Variants of a nanobody against a molybdopterin synthase sulfur carrier subunit

The starting design was a 124-residue nanobody (VHH), modelled against the sulfur carrier subunit of molybdopterin synthase from Gammaproteobacteria. All structures and effects on binding described here were computed, not measured. Residues are numbered sequentially along each chain, not by an antibody scheme.

Target sequence: MTALTVHCLGAFRDLGDSFTIDVDDVTVGAIRDEVSRHLLALNRSDLDGVLKRSIFAEGDELLKDHATVSGSEISLLPPVAGG

Starting design: DVQLVESGGGLVQPGGSLRLSCAASGFTSSINMLSWFRQAPGKEREFIGAIIWDLDKPYYAVSEKGRFTISRDNSKNTLYLQMNSLRPEDTAVYYCAAKDTDTLGWDEESMNYWGQGTLVTVSS

A model of the two together, with the target as the first chain:
Amino acid sequence: MTALTVHCLGAFRDLGDSFTIDVDDVTVGAIRDEVSRHLLALNRSDLDGVLKRSIFAEGDELLKDHATVSGSEISLLPPVAGG
Amino acid sequence: DVQLVESGGGLVQPGGSLRLSCAASGFTSSINMLSWFRQAPGKEREFIGAIIWDLDKPYYAVSEKGRFTISRDNSKNTLYLQMNSLRPEDTAVYYCAAKDTDTLGWDEESMNYWGQGTLVTVSS
């Protein structure tokens, strides 16, 4: 189990500035799944579509789903809608 | 129409620095991301980094961390790439690309618009 702080941006700011998840697998794919479970627990599964289209970043590095997180903090970057 | 024009390329010695510019025009409402890519001879085009427009913050590919800095001019639609400690392996055509859809993506296939590129040669 690794504790990660997930920083909320854009559409996710309704959840607060951040939240913490615990993961065994620190791949971005596993983290995305755990965030989905977190949304369910908050009755915010309405954000699952946005989550599916979102990108994770560690600091200023964009991470693909197979990448691993090396630190304890990650940012959740929602899609940016055009006009 | 959206147009992207890169400039600032040229010949530079190893260890040197260059600053590239990407002038973006035709943006009326909808650009979500401006990105830098590069393509070395005989290789596939490689993502360097991007600014997500609403966040006004640069993000980078893991492999290029540390030597390159992406920024933009707040008063213009201009993206910059500051390249330091250049190596011969950095020799490539550098491209600006833009994305105007509602999803974030950084792959070559995700980009809607491309500039013609500016050549950077790192050689003694």

The nanobody sat on the target mainly through CDR2, CDR3 and the adjoining framework. Its Tyr59 lay against the target's Ala57, Asp60, Leu62 and Leu77, while its Tyr60 made main-chain hydrogen bonds with the backbone of target Asp60 and Leu62. Framework residues Phe47 and Val62 touched target Leu62 and Glu61, respectively.

In CDR3, Leu104 rested on target Ile55, Leu77 and Pro79, Trp106 covered target Leu62, Leu63 and Lys64, and Asp102 met target Ala81. The binder's Asn32, Ile52 and Asp54 gathered around target Val80, and its Leu55 reached target Leu9. Each round began from the best design so far, called the working design.

Round 1 changed binder Trp106 to Tyr, in CDR3. In this variant, the predicted bond with the target was about as strong as in the starting design. Tyrosine covered target Leu62, Leu63 and Lys64 as tryptophan had, and added a hydrogen bond to the Lys64 backbone. The smaller aromatic ring seemed sufficient for this surface, but the new bond brought no clear advantage, and Trp106 stayed.

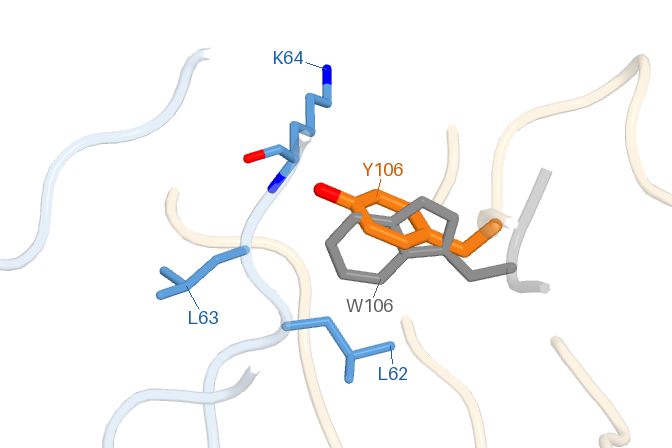
Binder Trp106 to Tyr, with the old side chain in gray, the new one in orange and target Leu62, Leu63 and Lys64 in blue. Throughout, dashed lines are the polar contacts of just the one model drawn; the text goes by what most predictions agree on, which may be fewer bonds.

Round 2 changed Asp102 to Glu and Thr103 to Trp, both in CDR3. The variant showed essentially unchanged binding in the prediction. Glu102 kept the contact with target Ala81 and formed a main-chain hydrogen bond with target Val80. Trp103 lay against target Arg53 and Pro79, which threonine had only grazed. The fuller contact did not translate into a gain, and neither change was kept.

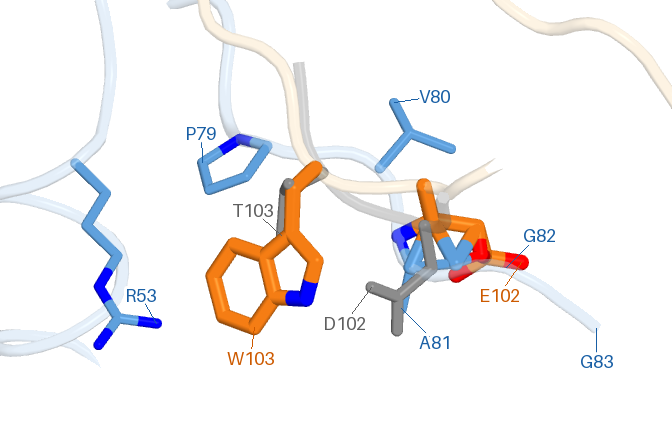
Binder Asp102 to Glu and Thr103 to Trp near target Arg53, Pro79, Val80 and Ala81, with the old binder laid onto the new pose.

Round 3 changed Ser30 to Arg in CDR1. The predicted affinity with arginine roughly equalled that of the working design. Neither residue made lasting contact with the target, so the long, positive side chain apparently found no partner. Ser30 remained.

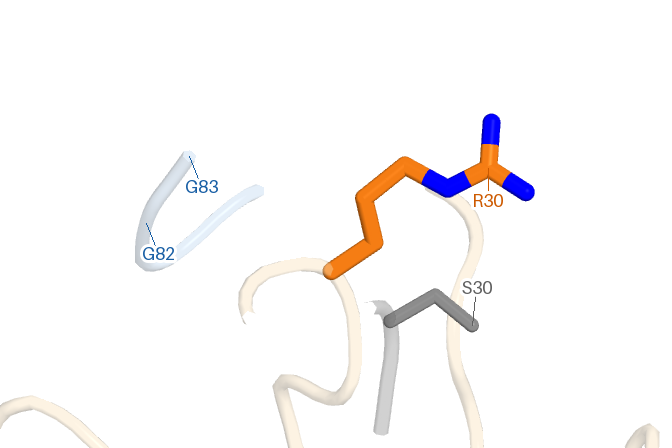
Binder Ser30 to Arg, shown with target Gly82 and Gly83.

Round 4 changed Gly105 to His in CDR3. I called this a predicted winner for binding the target. Histidine, like glycine, only brushed target Ile55, but its neighbours gained contacts. Binder Asp102 now lay against target Arg53 and made a backbone hydrogen bond to it, and the main chain of binder Leu104 bonded to that of the same arginine. Replacing a flexible glycine may have favored a loop shape suited to this edge of the target. His105 entered the working design.

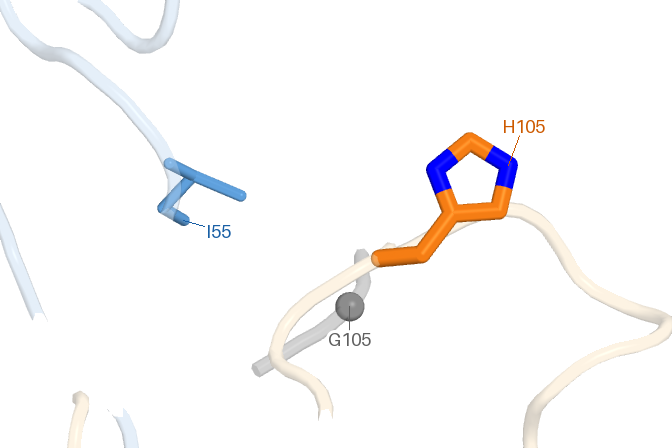
Binder Gly105 to His beside target Ile55.

Round 5 changed Leu34 to Met in CDR1. In this variant, the modelled association with the target was far weaker than in the working design. Leu34 had no regular contact with the target, yet with methionine the nanobody could not be placed reliably. The contacts did not explain this, although the branched leucine may have supported the binding loops from within the fold. Leu34 was retained.

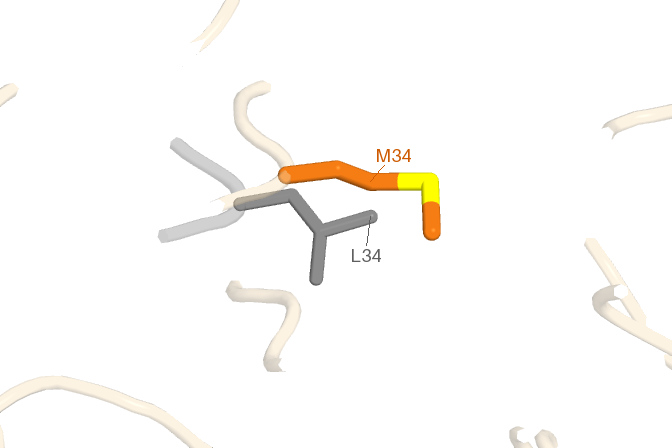
Binder Leu34 to Met, with no target residue close enough to be drawn.

Round 6 changed Tyr59 to Ala in CDR2 and Leu104 to Ile in CDR3. The variant showed far poorer predicted binding, and its position on the target was uncertain. Tyr59 had spanned target Ala57, Asp60, Leu62 and Leu77. Leu104 had lain on target Ile55, Leu77, Pro78 and Pro79 while bonding to the backbone of target Arg53. Alanine removed a broad ring, and isoleucine moved a branch next to the main chain. Either could have spoiled the fit to this largely nonpolar surface, and both were dropped without their effects being separated.

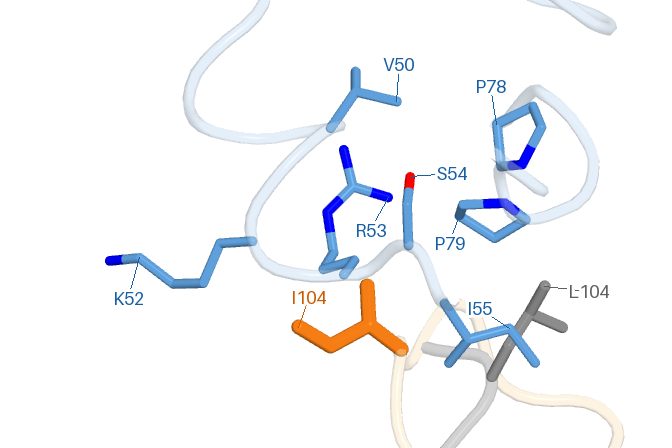
Binder Leu104 to Ile near target Arg53, Ile55, Pro78 and Pro79, with the variant laid onto the earlier design's pose.

Round 7 changed Pro58 to Ala in CDR2. The computed affinity with alanine trailed that of the working design by a wide margin. Proline had made only glancing contact with target Asp60, but without it no dependable binding arrangement emerged. Because proline restricts the backbone, it may have held binder Tyr59 and Tyr60 in position against the target. Pro58 stayed.

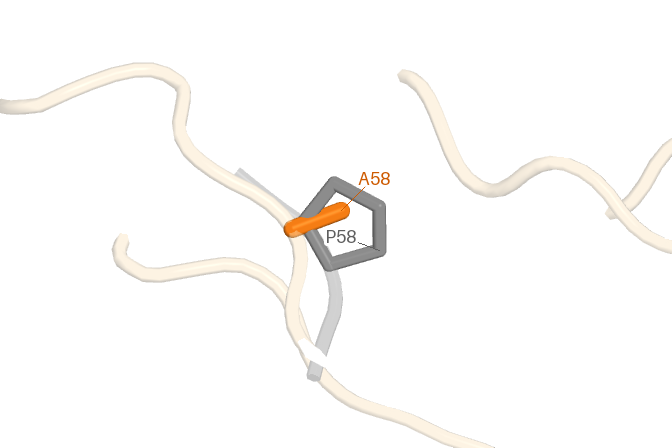
Binder Pro58 to Ala, with no target residue near enough to appear.

Round 8 changed Ser30 to Trp and Met33 to Leu, both in CDR1. On the prediction, I judged the pair a heavy loser for binding. Ser30 had made no persistent contact and Met33 had only skimmed target Ile55, so lost contacts hardly explained why the variant had no well-defined placement. Position 30 had accepted arginine, but that did not establish room for a rigid tryptophan, and either change could have been responsible. Both were set aside.

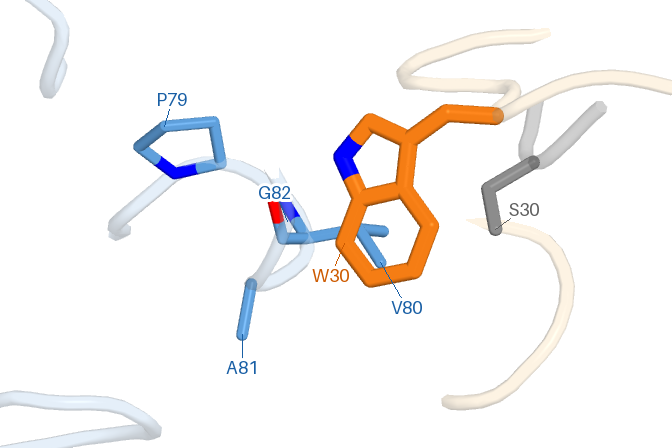
Binder Ser30 to Trp near target Pro79, Val80, Ala81 and Gly82, with the variant superimposed on the earlier design's pose.

Round 9 changed Tyr59 to Arg in CDR2. In this variant, the predicted hold on the target was weaker than in the working design. Arginine reached the same target residues, Ala57, Asp60, Leu62 and Leu77, and added a hydrogen bond to the backbone of target Gly59. An aromatic ring probably suited the alanine and leucines better than a flexible, charged chain did, even with an aspartate nearby. Tyr59 was kept.

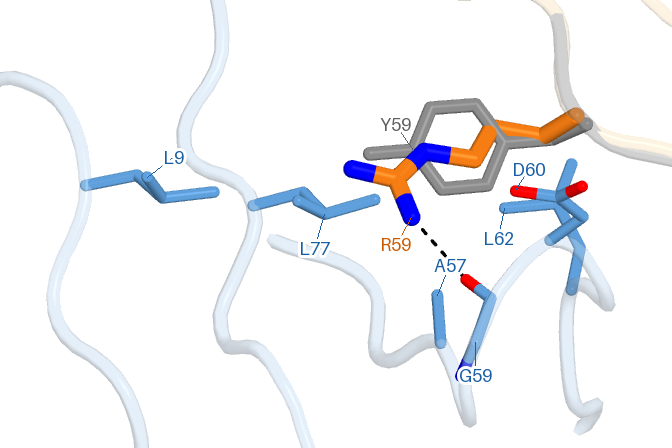
Binder Tyr59 to Arg among target Leu9, Ala57, Gly59, Asp60, Leu62 and Leu77.

Round 10 combined Pro58 to Ala in CDR2 with Asp102 to Gly in CDR3. The variant showed much poorer computed binding, with no trustworthy position on the target. In the working design, Asp102 had formed a salt bridge with target Arg53, which glycine could not supply. However, Pro58 to Ala had already caused a large loss alone, so the cost of removing the aspartate remained unknown. Neither change went forward.

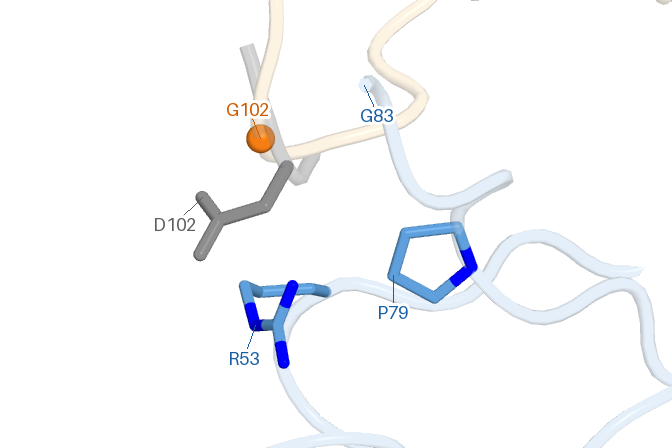
Binder Asp102 to Gly, shown with target Arg53, Pro79 and Gly83.

Round 11 changed Met111 to Phe in CDR3. The predicted affinity conferred by phenylalanine exceeded that of the working design. Neither side chain touched the target consistently, so the contacts offered no explanation. A stiffer aromatic residue near the base of CDR3 may have braced the loop against the body of the nanobody. Phe111 joined His105 in the working design.

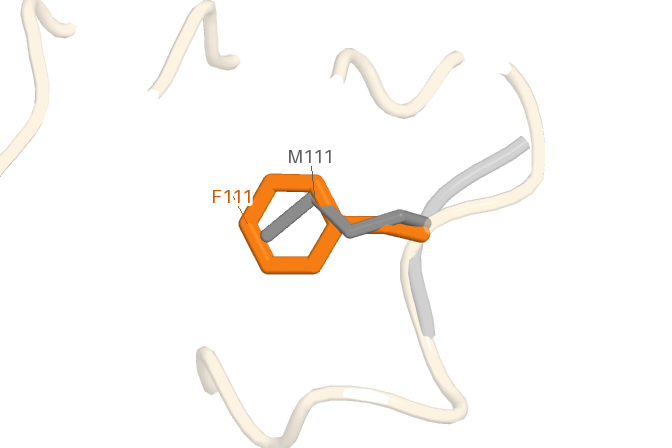
Binder Met111 to Phe, with no target residue within drawing distance.

Round 12 changed Trp53 to Ile in CDR2 and Ser110 to Asp in CDR3. I counted the pair a winner for predicted binding. Neither position engaged the target steadily before or after. Elsewhere, binder Asn32 and Asp54 lost contact with target Val80, and binder Asp102 lost its salt bridge to target Arg53. The contacts therefore did not account for the gain, and it could not be assigned to either change alone. Both were carried forward.

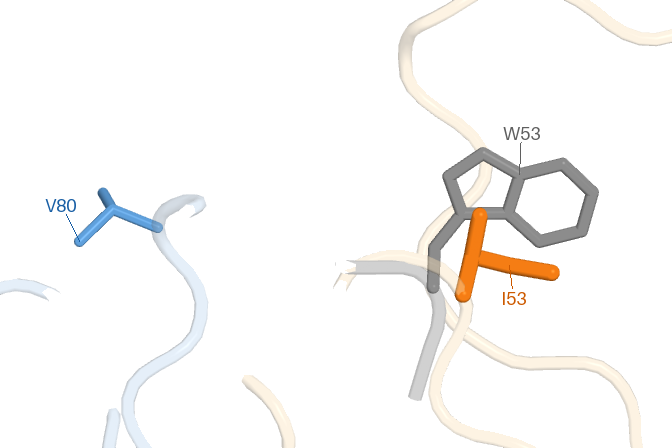
Binder Trp53 to Ile, shown with target Val80.

Round 13 changed Asp107 to Tyr in CDR3. In this variant, the bond with the target was expected to be weaker than in the working design. Aspartate had formed a salt bridge with target Lys64, whereas tyrosine simply lay against the lysine. Contact with a neutral ring apparently did not make up for the lost charge pairing. Asp107 remained.

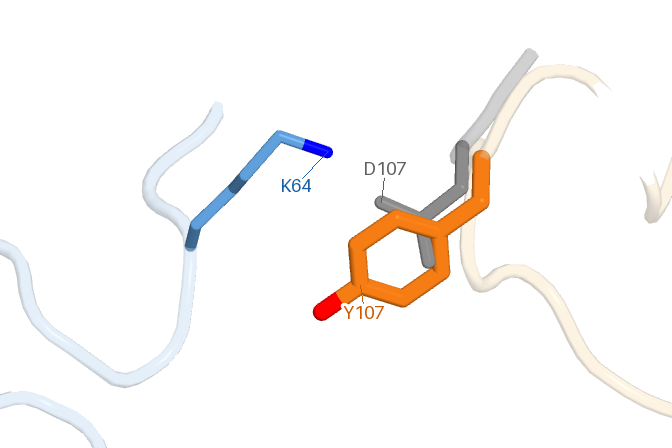
Binder Asp107 to Tyr beside target Lys64.

Round 14 changed Ile52 to Leu in CDR2. The variant showed about the same modelled binding as the working design. Isoleucine had only lightly touched target Ile55 and Leu77. Leucine settled against Leu77, and binder Asp54 regained contact with target Val80. The position seemed to accept either aliphatic shape, and Ile52 was left in place.

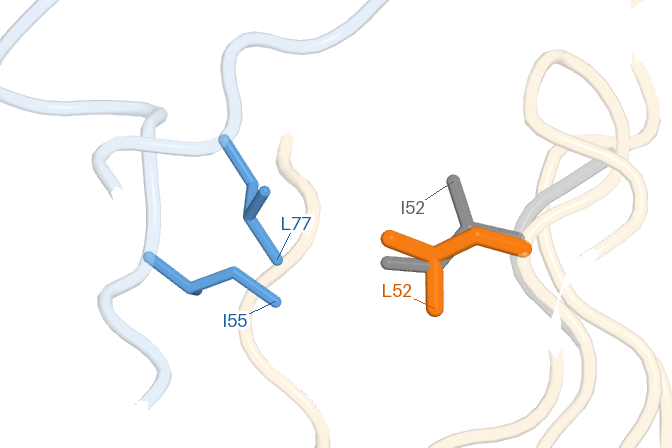
Binder Ile52 to Leu near target Ile55 and Leu77.

Round 15 changed Thr103 to Asp and Trp106 to Tyr in CDR3. The computed affinity of the pair about matched that of the working design. Asp103 rested on target Arg53 as threonine had, without forming a salt bridge despite its charge. Tyr106 kept the contacts with target Ile55, Leu62 and Lys64 but lost Leu63, while binder Asp54 again reached target Val80. The result agreed with the earlier tolerance at both positions, and neither change was adopted.

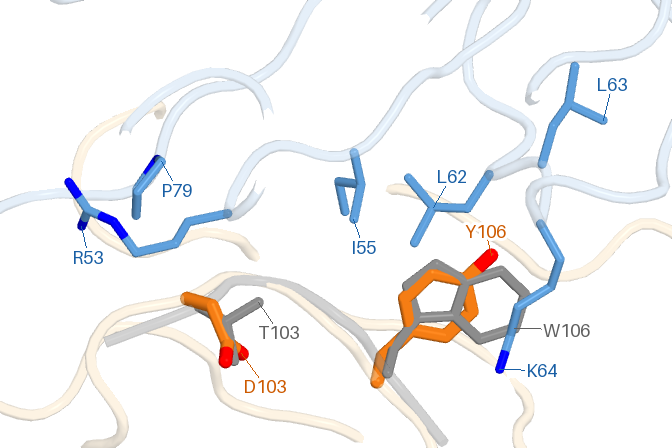
Binder Thr103 to Asp and Trp106 to Tyr, with target Arg53, Ile55, Leu62, Leu63, Lys64 and Pro79.

Round 16 changed Asn32 to Thr in CDR1. I called it a winner for modelled binding. Asparagine had no stable contact in the working design, whereas threonine lay against target Val80, perhaps because its methyl group suited valine better than a polar amide did. Binder Asp54 also returned to that valine, and binder Asp102 recovered its salt bridge with target Arg53 and touched target Pro79. In exchange, binder Asp102 and Leu104 gave up their backbone hydrogen bonds to target Arg53, and Leu104 left target Pro78. The gain may thus have involved a wider shift of the loops. Thr32 was kept.

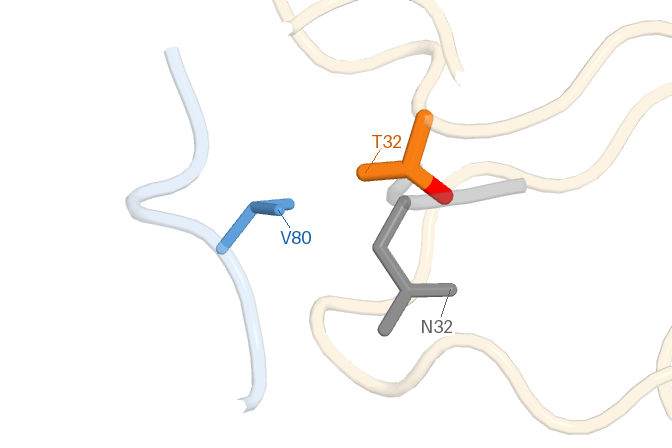
Binder Asn32 to Thr beside target Val80.

The Thr32 variant was the best design of the series. It differed from the start by Asn32 to Thr, Trp53 to Ile, Gly105 to His, Ser110 to Asp and Met111 to Phe. Its predicted binding was far better than that of the starting design, and its interface was modelled with confidence.

Final design: DVQLVESGGGLVQPGGSLRLSCAASGFTSSITMLSWFRQAPGKEREFIGAIIIDLDKPYYAVSEKGRFTISRDNSKNTLYLQMNSLRPEDTAVYYCAAKDTDTLHWDEEDFNYWGQGTLVTVSS

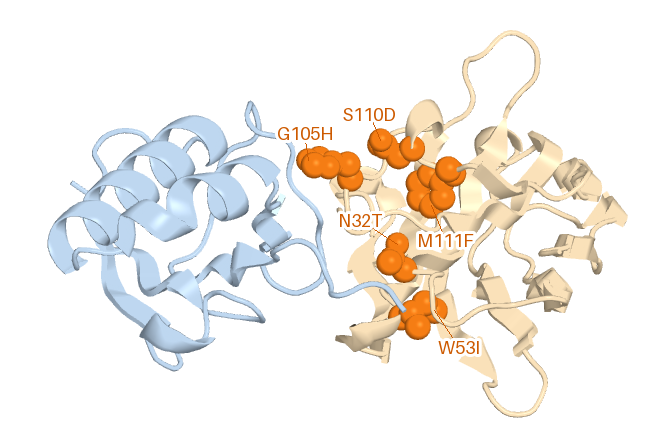
The whole final complex, with the target in pale blue, the binder in pale orange and the side chains that differ from the start as orange spheres.

Taken together, the predictions favored a binder that covered the target's nonpolar surface and paired with the positive charges beside it. They preferred tyrosine to arginine at binder position 59, over target Ala57, Leu62 and Leu77, with the backbone of binder Tyr60 bonded to target Asp60 and Leu62. In the final CDR3, Leu104, His105 and Trp106 all met target Ile55. Histidine was favored over glycine at 105, and either tryptophan or tyrosine served at 106. Binder Thr32 suited target Val80, and Asp107 suited target Lys64. Binder Asp102 paired with target Arg53, although the value of that pairing was never isolated.

Away from the main contacts, the predictions favored keeping the binder's Leu34 and Pro58, placing Phe at 111, and taking Ile53 and Asp110 together. They argued against trading the charge at 107 for a neutral ring, and against the pairs Ala59 with Ile104 and Trp30 with Leu33. Added contacts alone were a poor guide to predicted binding, while some of the largest losses came from mild substitutions at residues that scarcely met the target.